The target is a lipocalin family protein from Tenuifilum. Its site combines a nonpolar patch on its strands with a short helical stretch and loops that carry acidic side chains.

Target sequence: MKTAAIKYLMLTVFLFSLSCSEDITTLAEIKEKLIGEWEWVQSEGGLSGTEVLTPETTGIYRYIKFNEKDTVLVWENNENVQTTSYCLQREESILKNRESIILTINYKYFNNNDTIILPMRYIIVKIGRTLILEEDVYDGYKHWYTRL

Starting minibinder, 94 residues: MRVRKRYEFEGVSVEVTVDEDSNLKVEARGEKGASVYVFAEKYRNKIRFIVLVEREDGSPIIATGSVDVEPGDYEYEFELSEDGTKAILIARRR

Predicted complex (target, then binder):
Amino acid sequence: MKTAAIKYLMLTVFLFSLSCSEDITTLAEIKEKLIGEWEWVQSEGGLSGTEVLTPETTGIYRYIKFNEKDTVLVWENNENVQTTSYCLQREESILKNRESIILTINYKYFNNNDTIILPMRYIIVKIGRTLILEEDVYDGYKHWYTRL
Amino acid sequence: MRVRKRYEFEGVSVEVTVDEDSNLKVEARGEKGASVYVFAEKYRNKIRFIVLVEREDGSPIIATGSVDVEPGDYEYEFELSEDGTKAILIARRR
């Protein structure tokens, strides 16, 4: 009786877990794909929703590296401009109002003698050969990167 | 020509002014007990500003916007009110 009930419960949990794995990529799998270097290709959006920013139009050449120790590094025009932490979470997005994979980068800014942390949230729209990050704010930008 | 834009949401107000010389002023105000910060990123023909409001409970509100500006180098000044609820960013073209 108890043995049969336990087997049924474990089977149900197992089947549910398998279904989730087949349909939903785990955070660990996302992190594994995120680790590496990415070259900024363009950004799109802004207040009008139609602004397009590129290295050519901005004069900014950016690449970004995520490592396995939860550290992200950003270079702009061959200068390291950020070395800070990142994290991945499944959270309800502000912009989409639904559960999304949220990448948070804790940008550091120095103001007088204080360090101020800007925890910018991004929805991971796509991650593969191309990384697409959408700022989880209204009137934000969507950013395209290509794997280096 | 002076450009003036105003944003209001969730207890935060932002006023943006750009004068004829592309000098930018962003004034952000939060509710009592909040700490307000303003940041800027410069692209060739735009300055993007980012407002961070840290509420009393520690939760953040982030708002962004951008304005068209003349190309060039800019110097940035930051002012904070005594109680921390108002932040002013001034960007002047060199």
């Amino acid at each position: 009786m108890k043995t049969a009930a336990i087997k049924y419960l474990m089977l149900t949990v197992f089947l549910f877990s398998l279904s989730c794995s087949e349909d939903i990529t785990t955070l660990a799998e996302i992190k594994e794909k995120l680790i590496g270097e990415w070259e900024w290709v363009q950004s799109e959006g802004g207040l009008s929703g139609t602004e397009v920013l590129t290295p050519e139009t901005t004069g900014i050449y950016r690449y970004i590296k995520f490592n396995e120790k939860d550290t992200v590094l950003v270079w702009e025009n061959n200068e390291n401009v950020q070395t800070t932490s990142y994290c991945l979470q499944r959270e309800e997005s502000i912009l989409k109002n639904r559960e999304s994979i949220i990448l948070t980068i804790n940008y550091k800014y120095f103001n007088n003698n204080d360090t101020i942390i800007l925890p910018m949230r991004y929805i991971i729209v796509k991650i593969g050969r191309t990384l697409i990050l959408e700022e989880d704010v209204y009137d934000g930008y969507k950013h395209w990167y290509t794997r280096l | 020509m002076r450009v003036r834009k105003r944003y209001e949401f969730e207890g935060v107000s932002v006023e943006v002014t750009v004068d004829e010389d592309s000098n930018l002023k962003v004034e952000a105000r939060g509710e009592k007990g909040a700490s307000v910060y303003v940041f800027a990123e410069k692209y060739r023909n735009k300055i993007r500003f980012i407002v961070l409001v840290e509420r009393e409970d520690g939760s953040p509100i982030i708002a962004t916007g951008s304005v068209d500006v003349e190309p060039g180098d800019y110097e940035y000044e930051f002012e904070l009110s005594e109680d921390g609820t108002k932040a002013i960013l001034i960007a002047r073209r060199r």

The target's patch includes Tyr109, Ile116, Leu118 and Met120, and its acidic residues include Glu51 and Glu135. All structures and outcomes here come from computation, not measurement. Each round changes binder residues in the working design, the best so far, and the changes carry forward only if they improve on it.

Round 1. Binder Tyr43 rests against target Leu53, Thr58 and Ile60, and binder Ile50 against Leu118 and Met120, while Glu54 has no steady partner. Claim: Tyr43Arg + Ile50Thr + Glu54Gln improves predicted binding. Agree or disagree?

Result: Disagree; predicted binding is far worse, with no reliable placement on the target. Polar side chains probably suit the two largely nonpolar contacts poorly.

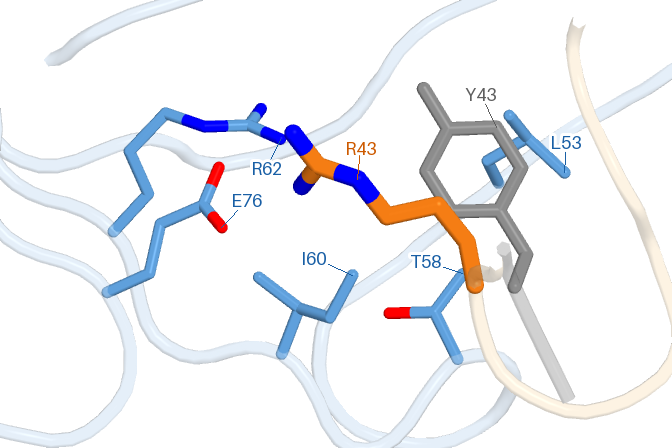
Tyr43Arg overlaid on the earlier pose, with the old side chain gray, the new one orange, and target Leu53, Thr58, Ile60, Arg62 and Glu76 blue. Only one of the repeated predictions is pictured each time, with dashes for its possible hydrogen bonds; the description keeps to bonds found in a majority of the models.

Round 2. Binder Tyr37 touches target Ile116, binder Arg44 meets target Thr58 and hydrogen-bonds to the Glu56 backbone, and binder Pro60 lacks steady contact. Is Tyr37Trp + Arg44Gln + Pro60Met a gain, loss or wash?

Result: A large predicted loss, with the binding position uncertain. Tryptophan's bulk or glutamine's shorter reach may contribute.

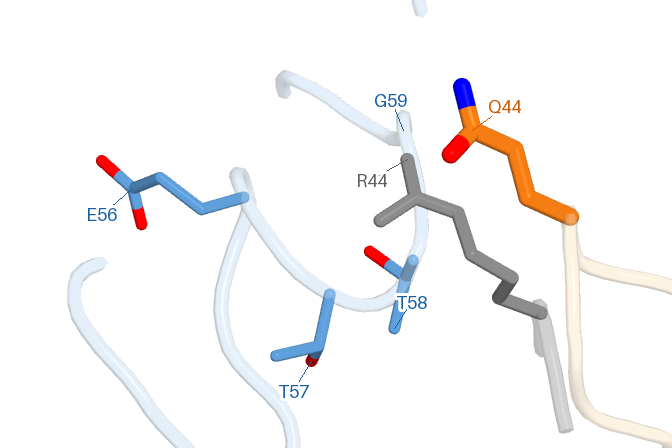
Arg44Gln beside target Glu56, Thr57, Thr58 and Gly59.

Round 3. Binder Phe39 lies against target Tyr109, Ile116 and Leu118, while binder Tyr7 and Glu41 graze target Leu47 and Tyr109, respectively. Does Tyr7Met + Phe39Ile + Glu41Pro strengthen or weaken the complex?

Result: It greatly weakens the modelled complex, leaving no dependable contacts. Isoleucine lacks the broad ring, and proline may disrupt the strand's backbone hydrogen bonds.

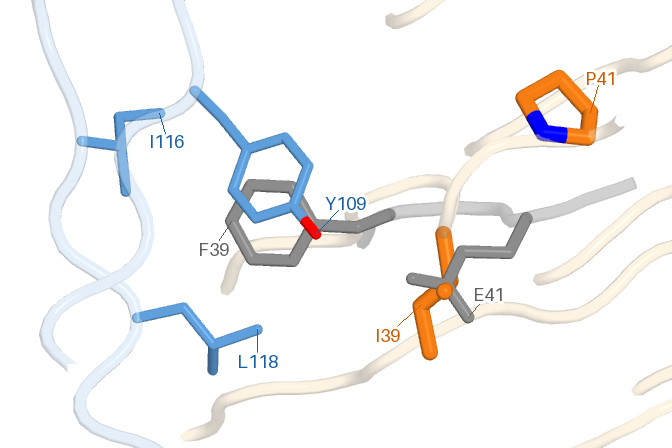
Phe39Ile + Glu41Pro overlaid on the earlier pose, with target Tyr109, Ile116 and Leu118.

Round 4. Binder Arg48 forms a salt bridge with target Glu135. Binder Thr64 and Ser66 hydrogen-bond to the target's Asp139 backbone and Glu51, respectively. With Arg48Glu + Thr64Arg + Ser66Asp, is predicted binding increased, decreased or unchanged?

Result: Sharply decreased, in a prediction with no clear arrangement. The new negative charges plausibly repel the acidic partners.

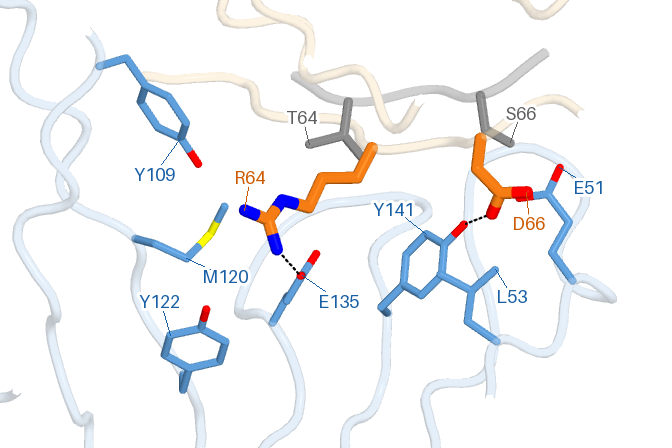
Thr64Arg + Ser66Asp with target Glu51, Leu53, Tyr109, Met120, Tyr122, Glu135 and Tyr141.

Round 5. Binder Phe39 and Leu52 share target Leu118, and binder Ser66 bonds to target Glu51. Claim: Phe39Leu + Leu52Glu + Ser66Thr makes a better predicted binder. Agree or disagree?

Result: Disagree; it is expected to bind far worse and cannot be placed reliably. A charge against the nonpolar patch is one likely cost.

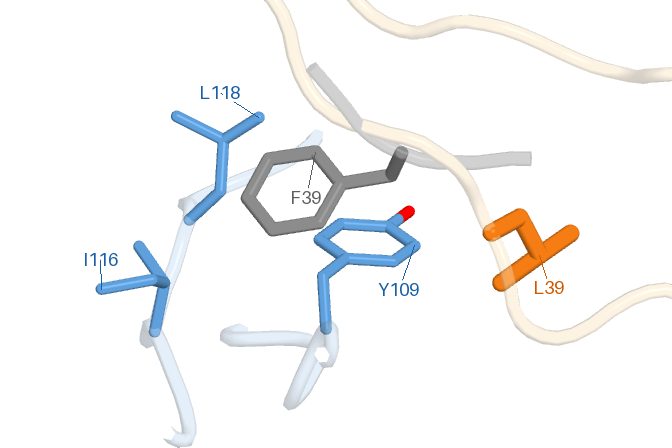
Phe39Leu with target Tyr109, Ile116 and Leu118.

Round 6. Binder Tyr7 brushes target Leu47, binder Leu52 meets target Leu118, and binder Glu54 has no steady contact. Is Tyr7Ser + Leu52Gln + Glu54Lys a gain, loss or wash?

Result: A predicted loss, with uncertain geometry. Even an uncharged polar group may be a poor partner for target Leu118.

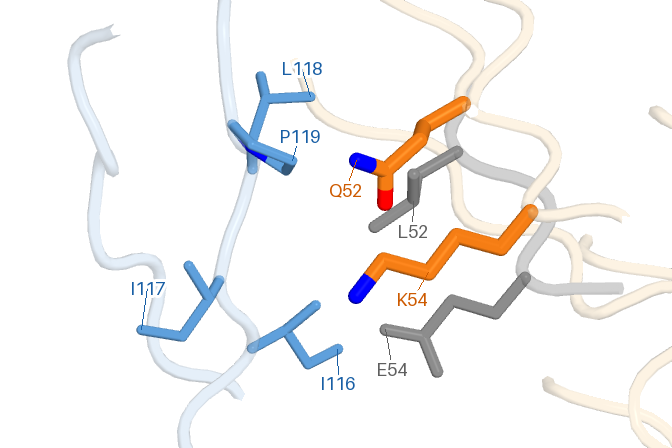
Leu52Gln + Glu54Lys with target Ile116, Ile117, Leu118 and Pro119.

Round 7. Binder Ile62 contacts target Leu118, Met120 and Val137, while binder Tyr37 and Tyr43 cover target Ile116 and the Leu53 area. Does Tyr37Leu + Tyr43Gly + Ile62Asn strengthen or weaken the complex?

Result: It weakens predicted binding greatly, and no trustworthy structure emerges. Nonpolar packing is probably lost in several places at once.

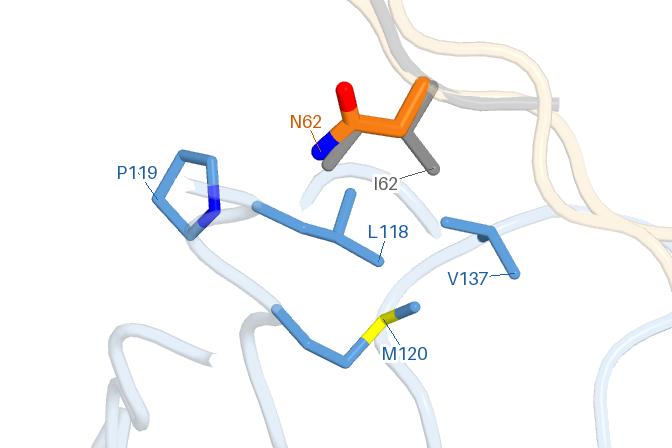
Ile62Asn overlaid on the earlier pose, with target Leu118, Pro119, Met120 and Val137.

Round 8. Binder Glu41 skims target Tyr109, binder Lys46 forms a salt bridge with target Glu51, and binder Ile62 sits on the patch. Does Glu41Asp + Lys46Arg + Ile62Met leave predicted binding increased, decreased or unchanged?

Result: Predicted binding is much decreased, and the contacts are unresolved. Each change keeps its chemical class, so length and shape seem to matter too.

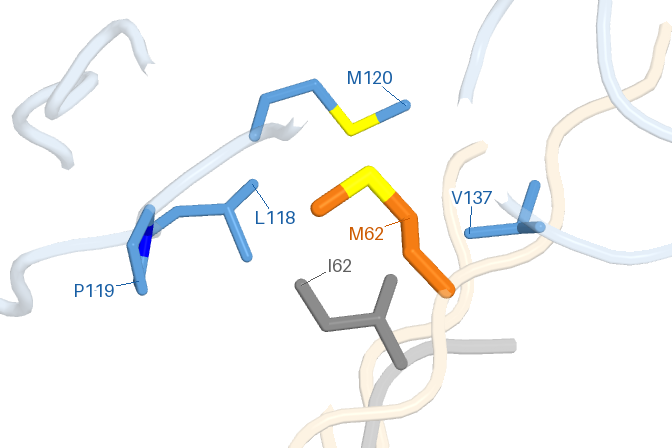
Ile62Met with target Leu118, Pro119, Met120 and Val137.

Round 9. Binder loop residues Tyr43 and Arg44 both meet target Thr58, and binder Ile62 meets the patch. Claim: Tyr43Trp + Arg44Tyr + Ile62Val improves predicted binding. Agree or disagree?

Result: Disagree; computed binding is worse, with no convincing placement. The new rings may fit the loop poorly, and valine offers less packing surface.

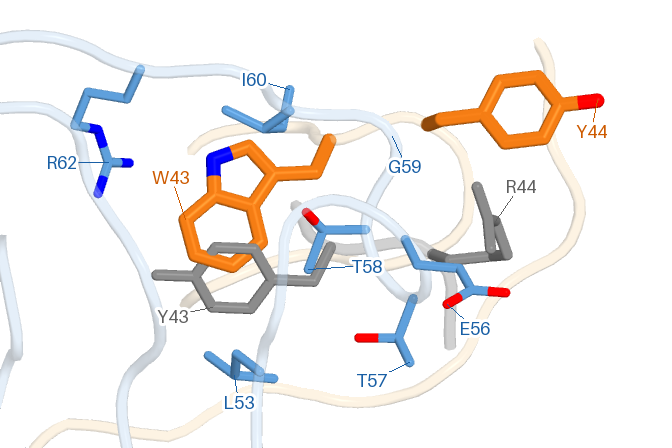
Tyr43Trp + Arg44Tyr with target Leu53, Glu56 through Ile60, and Arg62.

Round 10. Binder Lys5 and Tyr7 lightly touch target Leu47, and binder Arg48 pairs with target Glu135. Is Lys5Glu + Tyr7Phe + Arg48Gln a gain, loss or wash?

Result: A predicted loss. The geometry is uncertain, but glutamine's inability to form the salt bridge is a plausible reason.

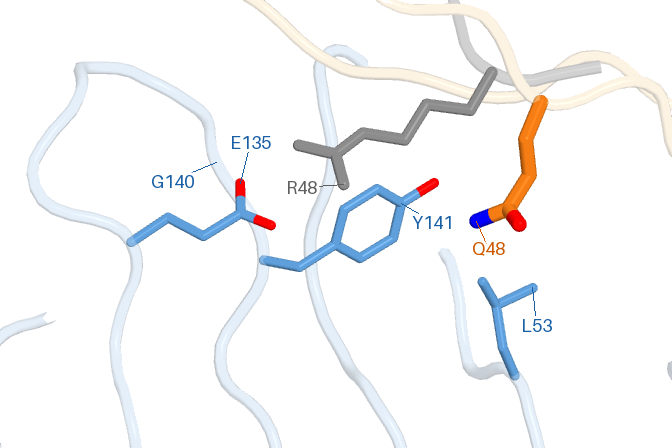
Arg48Gln with target Leu53, Glu135, Gly140 and Tyr141.

Round 11. Binder Phe39 and Ile62 both lean on target Leu118 and its neighbours, while binder Glu54 lacks a steady partner. Does Phe39Asn + Glu54Met + Ile62Thr strengthen or weaken the complex?

Result: It severely weakens the modelled complex, whose arrangement becomes unclear. Smaller polar groups likely cover the patch poorly. The starting sequence remains the working design.

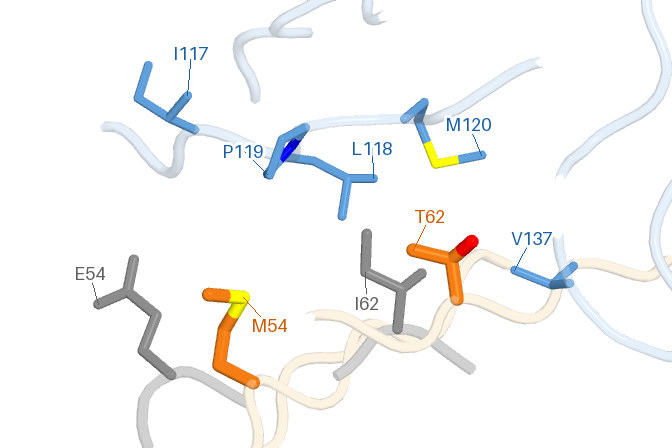
Ile62Thr + Glu54Met with target Ile117, Leu118, Pro119, Met120 and Val137.

Round 12. Binder Tyr37 touches target Ile116, binder Arg44 holds the target's Glu56 backbone and Thr58, and binder Ser66 bonds to target Glu51. With Tyr37His + Arg44Gly + Ser66Thr, is predicted binding increased, decreased or unchanged?

Result: Predicted binding is increased, and all three changes carry forward. His37 keeps target Ile116, Gly44 only grazes target Thr57 and Thr58, and Thr66 hydrogen-bonds to target Tyr141. Binder Ile50 loses target Met120, and binder Thr64 loses its backbone bond. These contacts do not readily explain the gain.

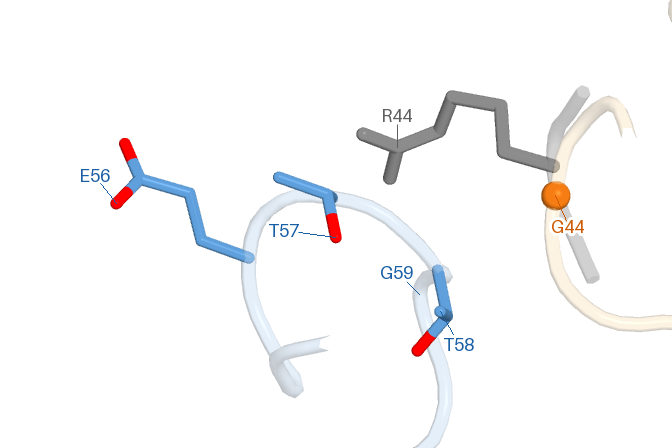
Arg44Gly with target Glu56, Thr57, Thr58 and Gly59.

Round 13. Binder Thr17 and Ile61 make no steady target contact, and binder Lys42 just reaches target Ile60. Claim: Thr17Val + Lys42Asn + Ile61Phe makes a better predicted binder. Agree or disagree?

Result: Agree; predicted binding is far better, and this becomes the working design. The changed residues still make little or no target contact. Binder Tyr43 trades target Ile60 for Tyr141, binder Thr66 bonds to target Glu51, and binder Glu41 and Lys46 lose contacts with target Tyr109 and Leu53. The benefit may be indirect, perhaps through steadier binder strands.

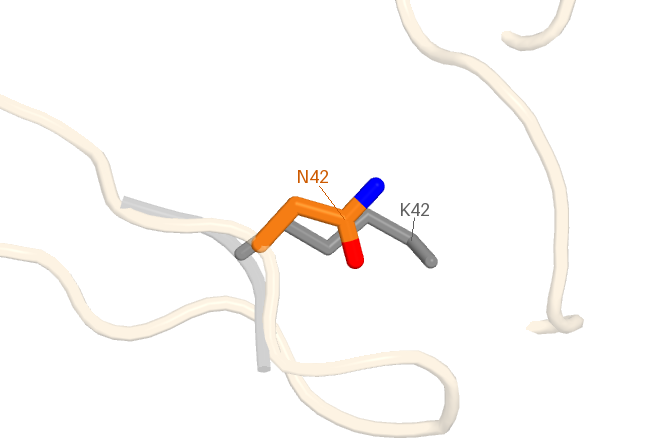
Lys42Asn, with no target residue close enough to draw.

Round 14. Binder Phe39 covers target Tyr109, Ile116 and Leu118, binder Asn42 brushes target Ile60, and binder Tyr43 meets target Leu53 and Tyr141. Is Phe39Leu + Asn42Gln + Tyr43Ile a gain, loss or wash?

Result: A large predicted loss. Leu39 misses target Ile116, Gln42 has no steady partner, and Ile43 meets target Leu53 and Thr58 but not Tyr141. Binder Thr66 switches from target Glu51 to Tyr141. The rings probably span surfaces that smaller side chains cannot.

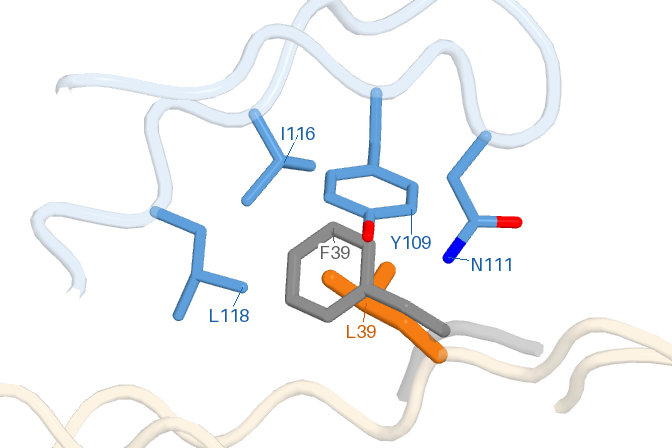
Phe39Leu with target Tyr109, Asn111, Ile116 and Leu118.

Round 15. Binder Lys5 now lacks steady contact, binder Gly44 grazes target Thr58, and binder Thr66 bonds to target Glu51. Does Lys5Arg + Gly44Arg + Thr66Ser strengthen or weaken the complex?

Result: It strengthens the modelled complex, and all three changes are kept. Arg44 regains the target's Glu56 backbone and Thr58, Ser66 keeps target Glu51, and Arg5 has no steady partner. Binder Tyr43 adds target Thr58 and Ile60, and binder Ile62 adds target Met120. Arginine may anchor the loop, so round 12 perhaps gained despite its glycine.

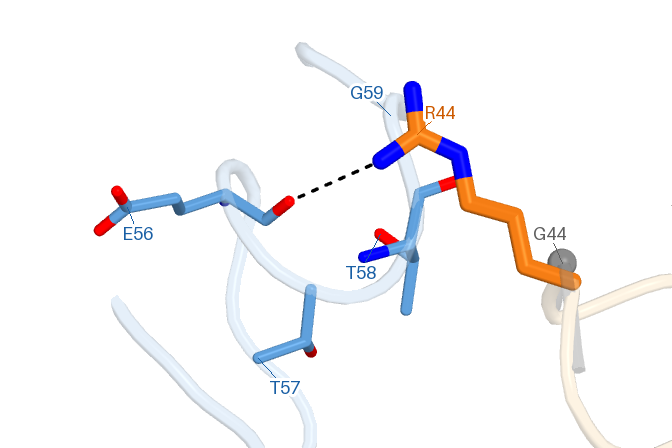
Gly44Arg with target Glu56, Thr57, Thr58 and Gly59.

Round 16. Binder Glu20 has no steady contact, binder Arg44 holds target Glu56 and Thr58, and binder Lys46 lies against target Glu51. With Glu20Pro + Arg44Gly + Lys46Val, is predicted binding increased, decreased or unchanged?

Result: Predicted binding is decreased. Pro20 and Gly44 lack steady partners, and Val46 touches target Leu53. Binder Tyr43 bonds to target Arg62 but loses Tyr141, and binder Asp68 comes near target Glu51. Lost loop contacts and repulsion between these acids may both contribute.

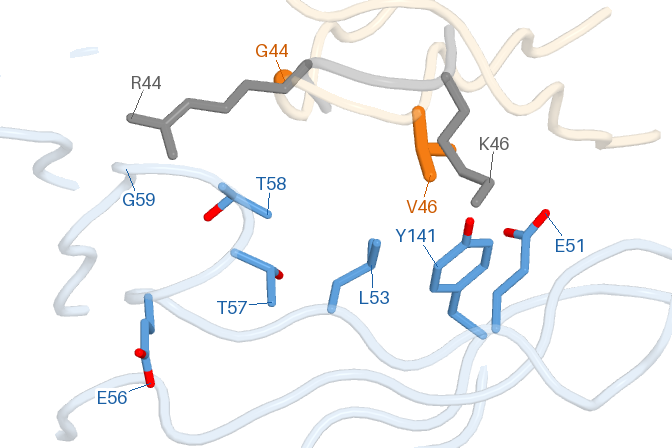
Lys46Val + Arg44Gly with target Glu51, Leu53, Glu56 through Gly59, and Tyr141.

The best design overall comes from round 15 and is predicted to bind far better than the start, with a confidently modelled interface. Its net changes are Lys5Arg + Thr17Val + Tyr37His + Lys42Asn + Ile61Phe.

Final sequence: MRVRRRYEFEGVSVEVVVDEDSNLKVEARGEKGASVHVFAENYRNKIRFIVLVEREDGSPFIATGSVDVEPGDYEYEFELSEDGTKAILIARRR

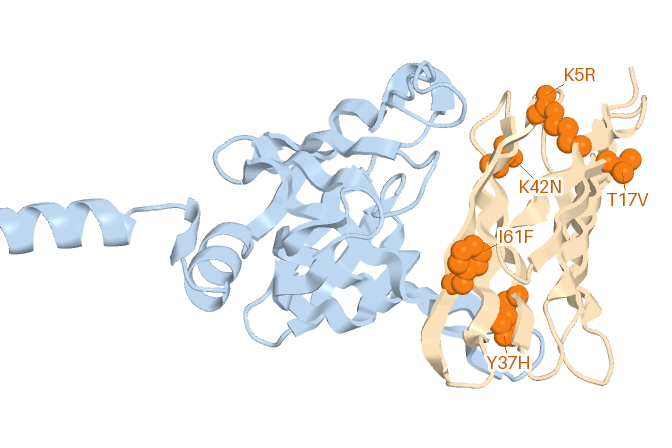
The final complex, with the target pale blue, the binder pale orange, and side chains that differ from the start as orange spheres.

Because the changes come in groups, lessons about single positions are inferences. The predictions favor nonpolar cover for the target's Leu118 patch: an aromatic ring at binder Phe39 and aliphatic side chains at Ile50, Leu52 and Ile62, with histidine accepted at 37. They also favor binder Tyr43 against target Leu53 and Tyr141, and probably binder Arg44 reaching the helix backbone. Binder Val17, Asn42 and Phe61 are worth keeping as a set.

For the target's Glu51 and Glu135, the predictions favor positive charges at binder Lys46 and Arg48 and a small hydroxyl side chain at 66. They argue against acids facing those glutamates, polar replacements at binder positions 39, 50, 52 and 62, and removing the rings at 39 and 43.